# Substitutions in a minibinder against an HTH cro/C1-type protein

A tryptophan on one of the target's helices is the landmark of this site. Near its broad indole ring lie a leucine and a glutamine, with lysines, an arginine and small polar residues farther out. The target is an HTH cro/C1-type domain-containing protein from Aerococcaceae, possibly just one domain of it, and the binder is a helical minibinder of 87 residues. All structures and outcomes here are model predictions, so experiments might tell a different story.

Target sequence: MSVVSRLRKYKGMTQTDMANHLGISLQAYWKKEKGLTPFSDREKVVVRNFFNDEFPGITIDDIFFNDKVPKVEYINSD

Starting binder: SGYKELISILEAYLKGEISYEELVSKVYEIFLRALAEAEVEVEEEEVENFEFVYDQVADPEEFTEETQKAILEMLKRELAKEEAAAQ

The binder's helix 3 lies against target W30, L26 and Q27. The following loop passes target R8, K9, T14 and Q15, and helix 4 meets target T16, N20, L26 and Q27. Each step alters the running best, initially the starting binder, and is compared with it.

## Step 1: E51→A and E61→D

Binder E51, in helix 3, packs against target W30 and forms a salt bridge with K34, while loop residue E61 only grazes target T14. The pair of substitutions is predicted to be tolerated, with no real gain, and is not kept. A51 still touches W30 and D61 still grazes T14, which suggests that the lost salt bridge contributes little.

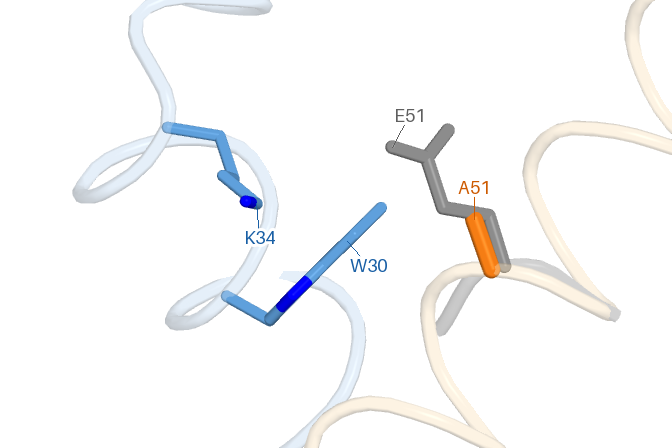
E51→A beside target W30 and K34, with the old side chain gray, the new one orange and target residues blue. Only one of the repeated predictions is pictured each time, with dashes for its possible hydrogen bonds; a bond that most other predictions lack is treated as absent in the text.

## Step 2: E51→M

The same glutamate, in contact with target W30 and K34, now becomes methionine. Predicted affinity is about the same, and the running best stands. M51 rests on the indole without a salt bridge, so neither the charge nor extra hydrophobic bulk seems to matter much here.

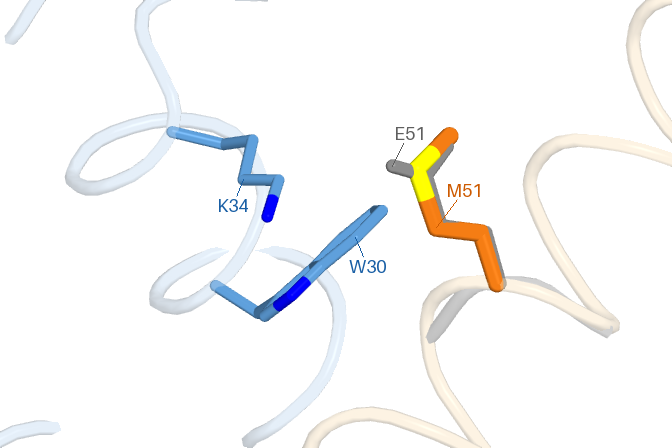
E51→M with target W30 and K34.

## Step 3: F52→V and E62→L

Binder F52, in helix 3, sits against target L26, Q27 and W30. In the loop, E62 pairs with target R8, touches T14 and hydrogen-bonds to the backbone of Q15. Replacing both is predicted to be severely damaging, and the variant is dropped. It has no reliable binding pose. Valine has less reach than phenylalanine and leucine cannot make the carboxylate's bonds, so either could be responsible.

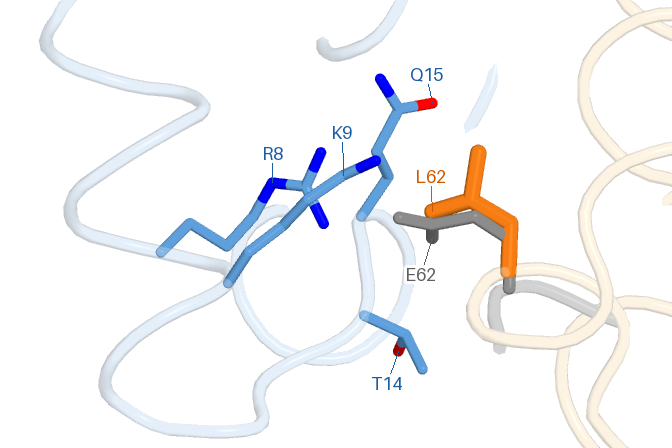
E62→L, laid onto the earlier design's pose, with target R8, K9, T14 and Q15.

## Step 4: F52→S and E62→H

Here serine replaces the ring that meets target L26, Q27 and W30, and histidine replaces the glutamate that holds R8 and the Q15 backbone. Predicted affinity is far lower, so neither is kept. Again the binder cannot be placed with confidence. Histidine can hydrogen-bond but has no negative charge, and serine offers little packing surface; their effects cannot be separated.

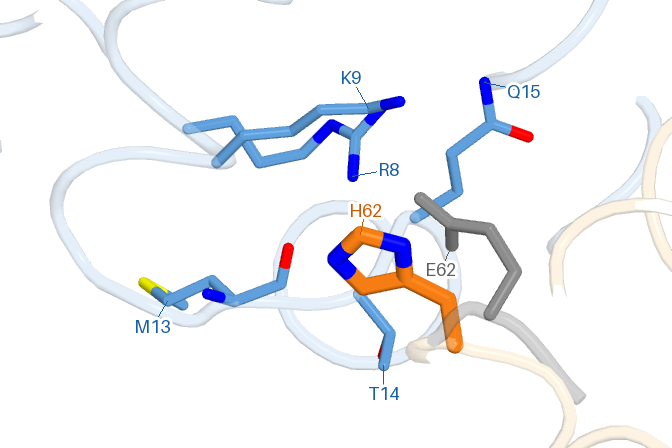
E62→H, superimposed on the earlier design's pose, with target R8, K9, M13, T14 and Q15.

## Step 5: N49→Y and D59→A

Binder N49, in helix 3, hydrogen-bonds to target Q27, and loop residue D59 forms a salt bridge with target K9. The double substitution is predicted to be tolerated, leaving the running best unchanged. Y49 packs against Q27, while A59 has no lasting contact with the target. The K9 bridge may be dispensable, unless the tyrosine is making up for its loss.

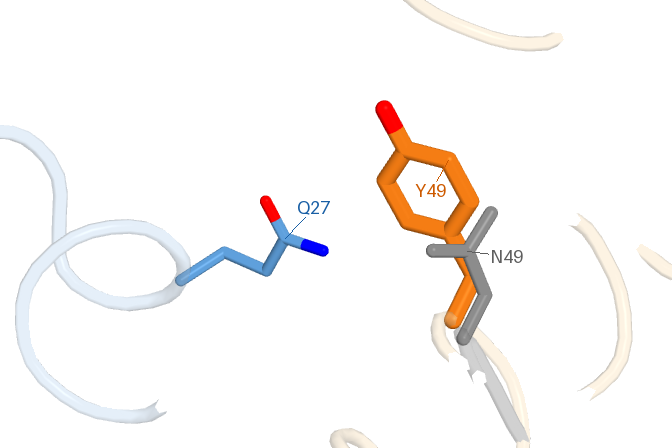
N49→Y next to target Q27.

## Step 6: M74→F

Binder M74, in helix 4, leans on target Q27. Phenylalanine here is predicted to be advantageous, and this variant becomes the running best. F74 has the same partner, so the gain probably comes from fit: a rigid, flat ring may cover the glutamine better than a flexible methionine does.

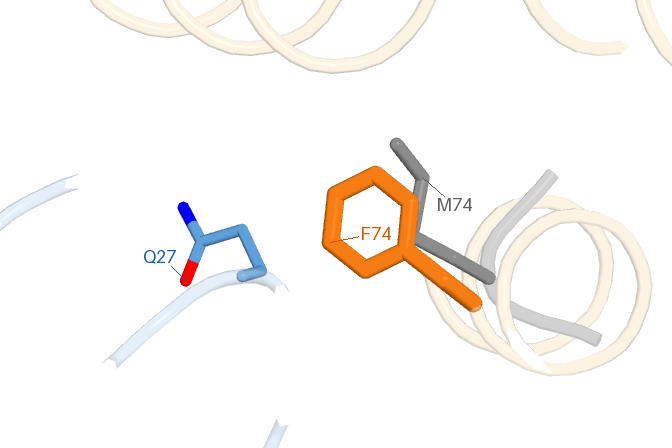
M74→F next to target Q27.

## Step 7: N49→F

Phenylalanine replaces binder N49, the hydrogen-bonding partner of target Q27. Predicted affinity is lower, and N49 stays. The new ring hardly reaches Q27, and a salt bridge that the running best makes between binder E48 and target K31 disappears. Perhaps this position prefers a side chain with a polar group, although the tolerated tyrosine came with a second substitution and before F74.

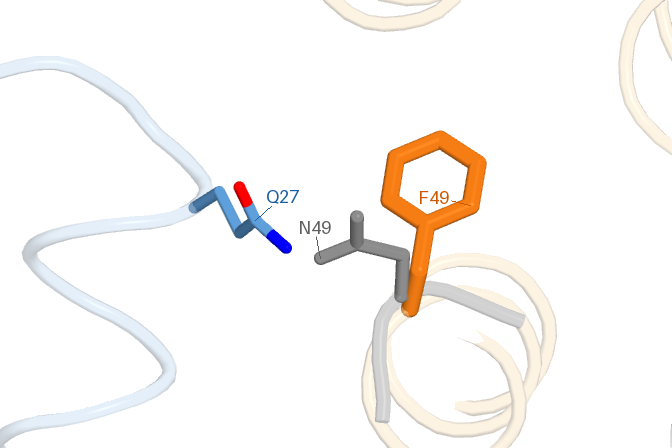
N49→F beside target Q27.

## Step 8: E62→R

This substitution reverses the charge of binder E62, which pairs with target R8, packs against T14 and Q15 and bonds to the Q15 backbone. It is predicted to be highly damaging and is discarded. R62 touches K9 and T14 but brings its positive charge close to R8. The backbone bond is gone, and binder E48 loses target K31 and L36. With E62 changed alone, the inference is firmer: this basic patch, with its backbone hydrogen bond, suits a carboxylate.

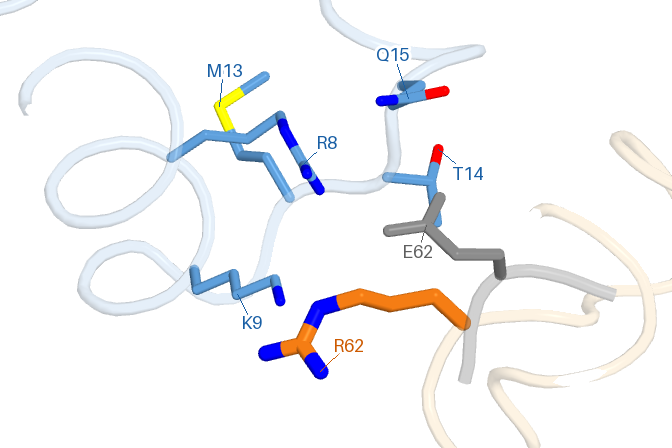
E62→R among target R8, K9, M13, T14 and Q15.

## Step 9: E48→R and F74→I

Binder E48, in helix 3, touches target W30 and L36 and pairs with K31, while F74 covers target Q27. With both replaced, predicted affinity is much lower, and the running best holds. R48 retains only L36; I74 still meets Q27. Losing the W30 contact and putting a positive charge near K31 could hurt, as could removing the ring at 74.

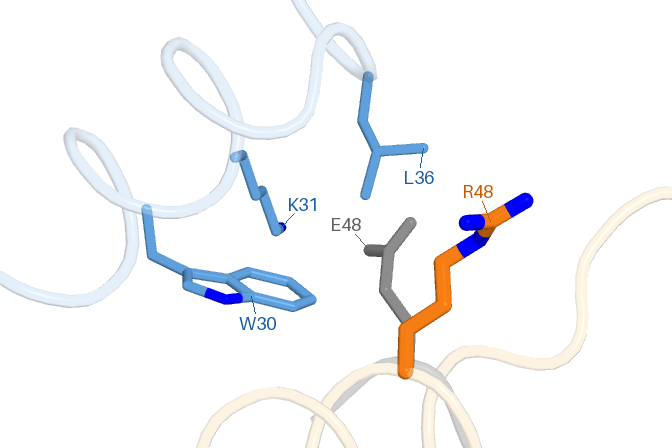
E48→R with target W30, K31 and L36.

## Step 10: F31→L and E48→I

Binder F31, in helix 2, has no persistent target contact, whereas E48 meets target W30, K31 and L36. Together the substitutions are predicted to be advantageous, and both enter the running best. I48 packs against W30 alone, so the K31 salt bridge is apparently not essential. A compact hydrophobic side chain may suit the indole, but L31, still away from the target, could be helping through the binder's own packing.

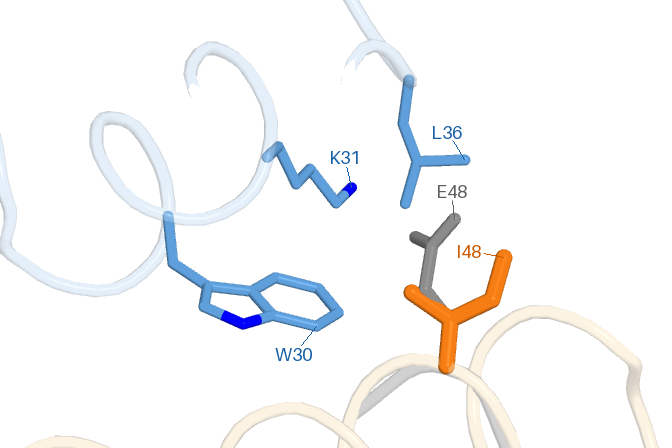
E48→I with target W30, K31 and L36.

## Step 11: E61→D

Binder E61, which brushes target T14, is now shortened by itself. The change is predicted to be tolerated but brings no benefit and is not adopted. D61 brushes T14 too, as suits a peripheral position. Binder A70 loses its contact with target L26, at no evident cost.

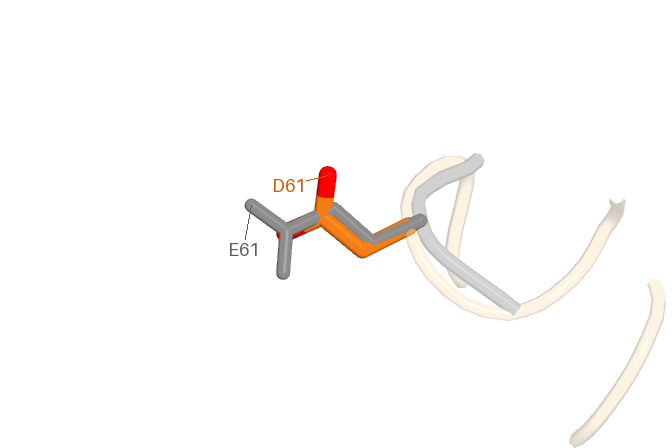
E61→D, with no target residue close enough to be drawn.

## Step 12: F52→R and E62→D

Arginine replaces binder F52 against target L26, Q27 and W30, and E62, the partner of R8, T14 and Q15, is shortened by one carbon. The combination is predicted to be very damaging and is set aside. No dependable pose emerges. Aspartate keeps the charge but may lack the reach, though a charged arginine in a largely nonpolar spot could explain the result alone.

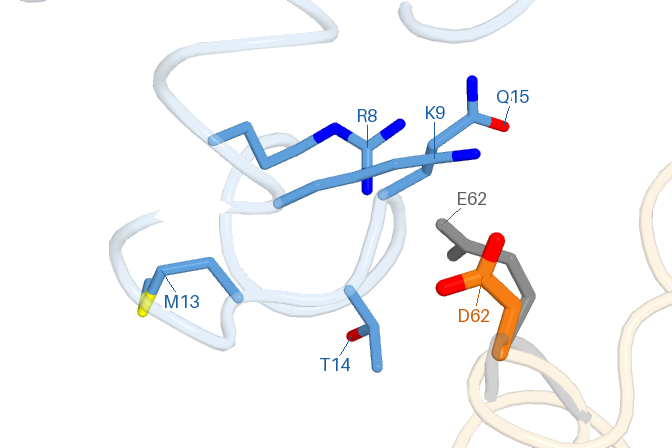
E62→D, placed on the earlier design's pose, with target R8, K9, M13, T14 and Q15.

## Step 13: E51→D and E66→S

Binder E51 contacts target W30 and K34. E66, in helix 4, packs against target T16 and hydrogen-bonds to N20, despite the like charge of nearby D17. This variant's predicted affinity is lower, and it is not retained. D51 preserves both contacts, whereas S66 loses N20 and scarcely meets T16. That points toward position 66, although aspartate's weaker helix preference may contribute.

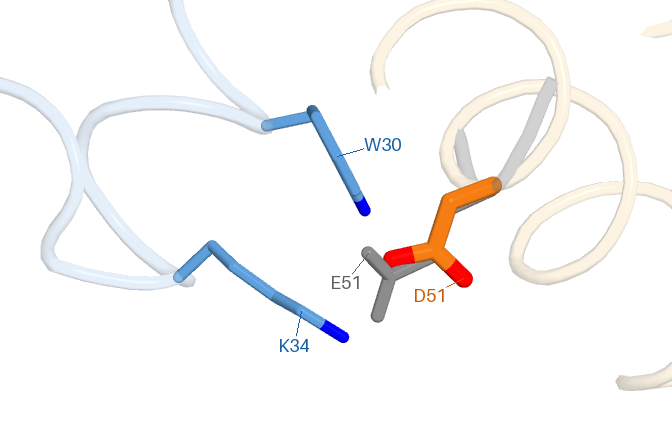
E51→D with target W30 and K34.

## Step 14: I48→L and E66→Y

Binder I48 rests on target W30, and E66 engages T16 and N20. Exchanging them for leucine and tyrosine is predicted to be damaging, so the running best is unchanged. L48 only skims W30 and L36, and Y66 skims T16 with no bond to N20. Both contacts loosen, and either could account for the decline.

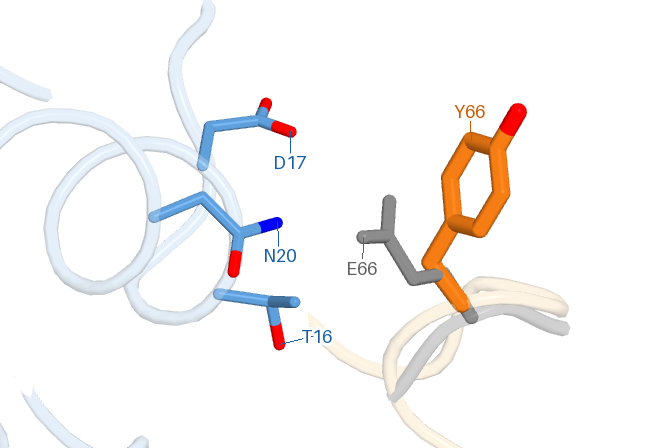
E66→Y near target T16, D17 and N20.

## Step 15: E51→G and F52→L

These neighbours in binder helix 3 both touch target W30; E51 also pairs with K34, and F52 also meets L26 and Q27. Predicted affinity ends up far lower, and both original residues stay. G51 has almost no contact with W30. L52 keeps Q27 and W30 but misses L26, which binder A70 also loses. Leucine may be too small to span the patch, and glycine may weaken the helix.

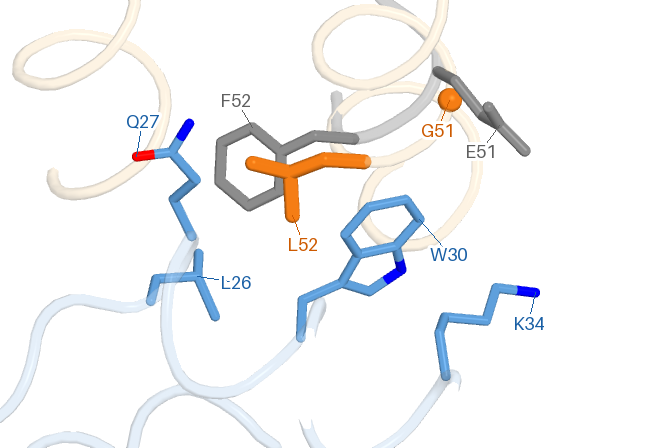
F52→L and E51→G with target L26, Q27, W30 and K34.

## Step 16: E41→P and I48→T

Binder E41 lies in a loop with no regular target contact, while I48 packs against target W30. The pair gives higher predicted affinity and becomes the running best. T48 keeps the W30 contact and P41 adds none, so the contacts do not explain the gain. Proline may stiffen the loop, or threonine may offer isoleucine's β-branched shape with less exposed hydrophobic surface.

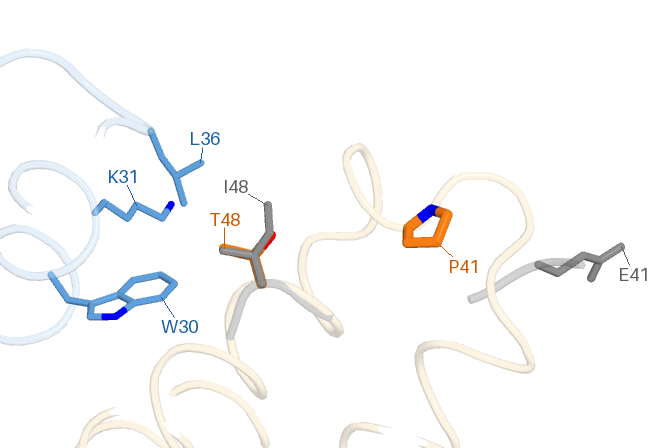
I48→T and E41→P, shown with target W30, K31 and L36.

## Step 17: E66→K and F74→M

Binder E66 holds target T16 and N20 while sitting near D17, and F74 lies against target Q27. These substitutions are predicted to be damaging and are not carried forward. K66 gains a salt bridge to D17 but gives up T16 and N20; M74 still touches Q27. Since methionine was already the poorer option in step 6, the lysine's own effect is uncertain, but its new bridge does not rescue the variant.

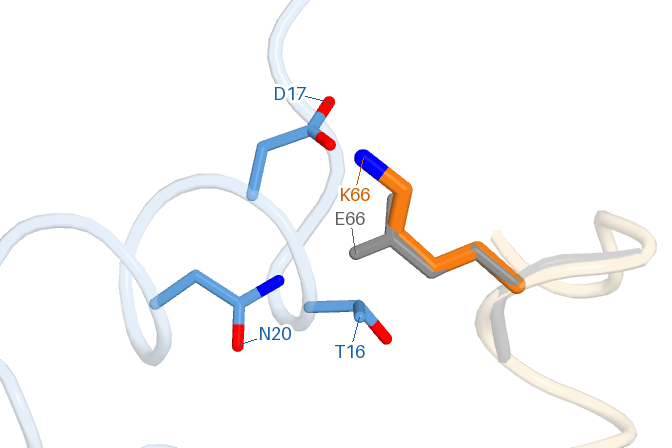
E66→K, with the old binder laid onto the new pose, near target T16, D17 and N20.

## The resulting design

The best design overall comes from step 16 and differs from the start by F31→L, E41→P, E48→T and M74→F. Its predicted affinity is far higher than the starting binder's, and its interface is modelled with confidence.

Final binder: SGYKELISILEAYLKGEISYEELVSKVYEILLRALAEAEVPVEEEEVTNFEFVYDQVADPEEFTEETQKAILEFLKRELAKEEAAAQ

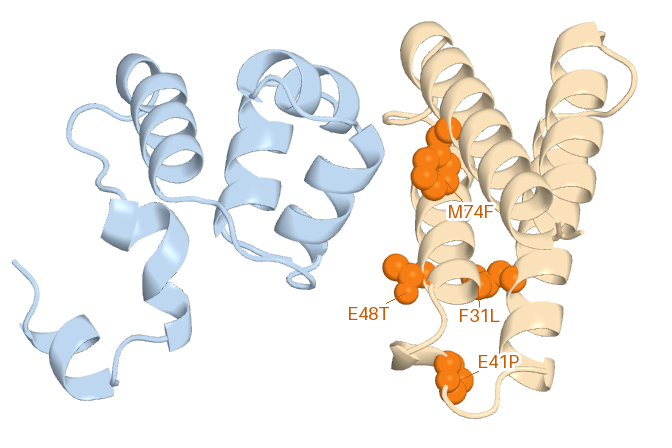
The whole final complex, with the target pale blue, the binder pale orange and the side chains that differ from the start as orange spheres.

## What this target wants from a binder

The predictions favor a glutamate at binder position 62, bridging target R8 and the Q15 backbone, and phenylalanines at 52, across target L26, Q27 and W30, and at 74, against Q27. The evidence is direct for 62 and 74, while F52 was only ever replaced alongside another residue. With the same caveat, they favor a β-branched residue at 48 against target W30, and glutamate at 66 to reach T16 and N20.

Binder D55 bonds to target W30 and K34, Q56 to Q15 and T67 to T16, but these positions were never varied. Binder 51, 61 and possibly 59 look more forgiving, and the salt bridges from 48 and 51 appear optional.

The predictions argue against a positive charge at binder 62 and phenylalanine at 49. Less directly, they disfavor smaller or charged residues at 52, arginine at 48 and glycine at 51.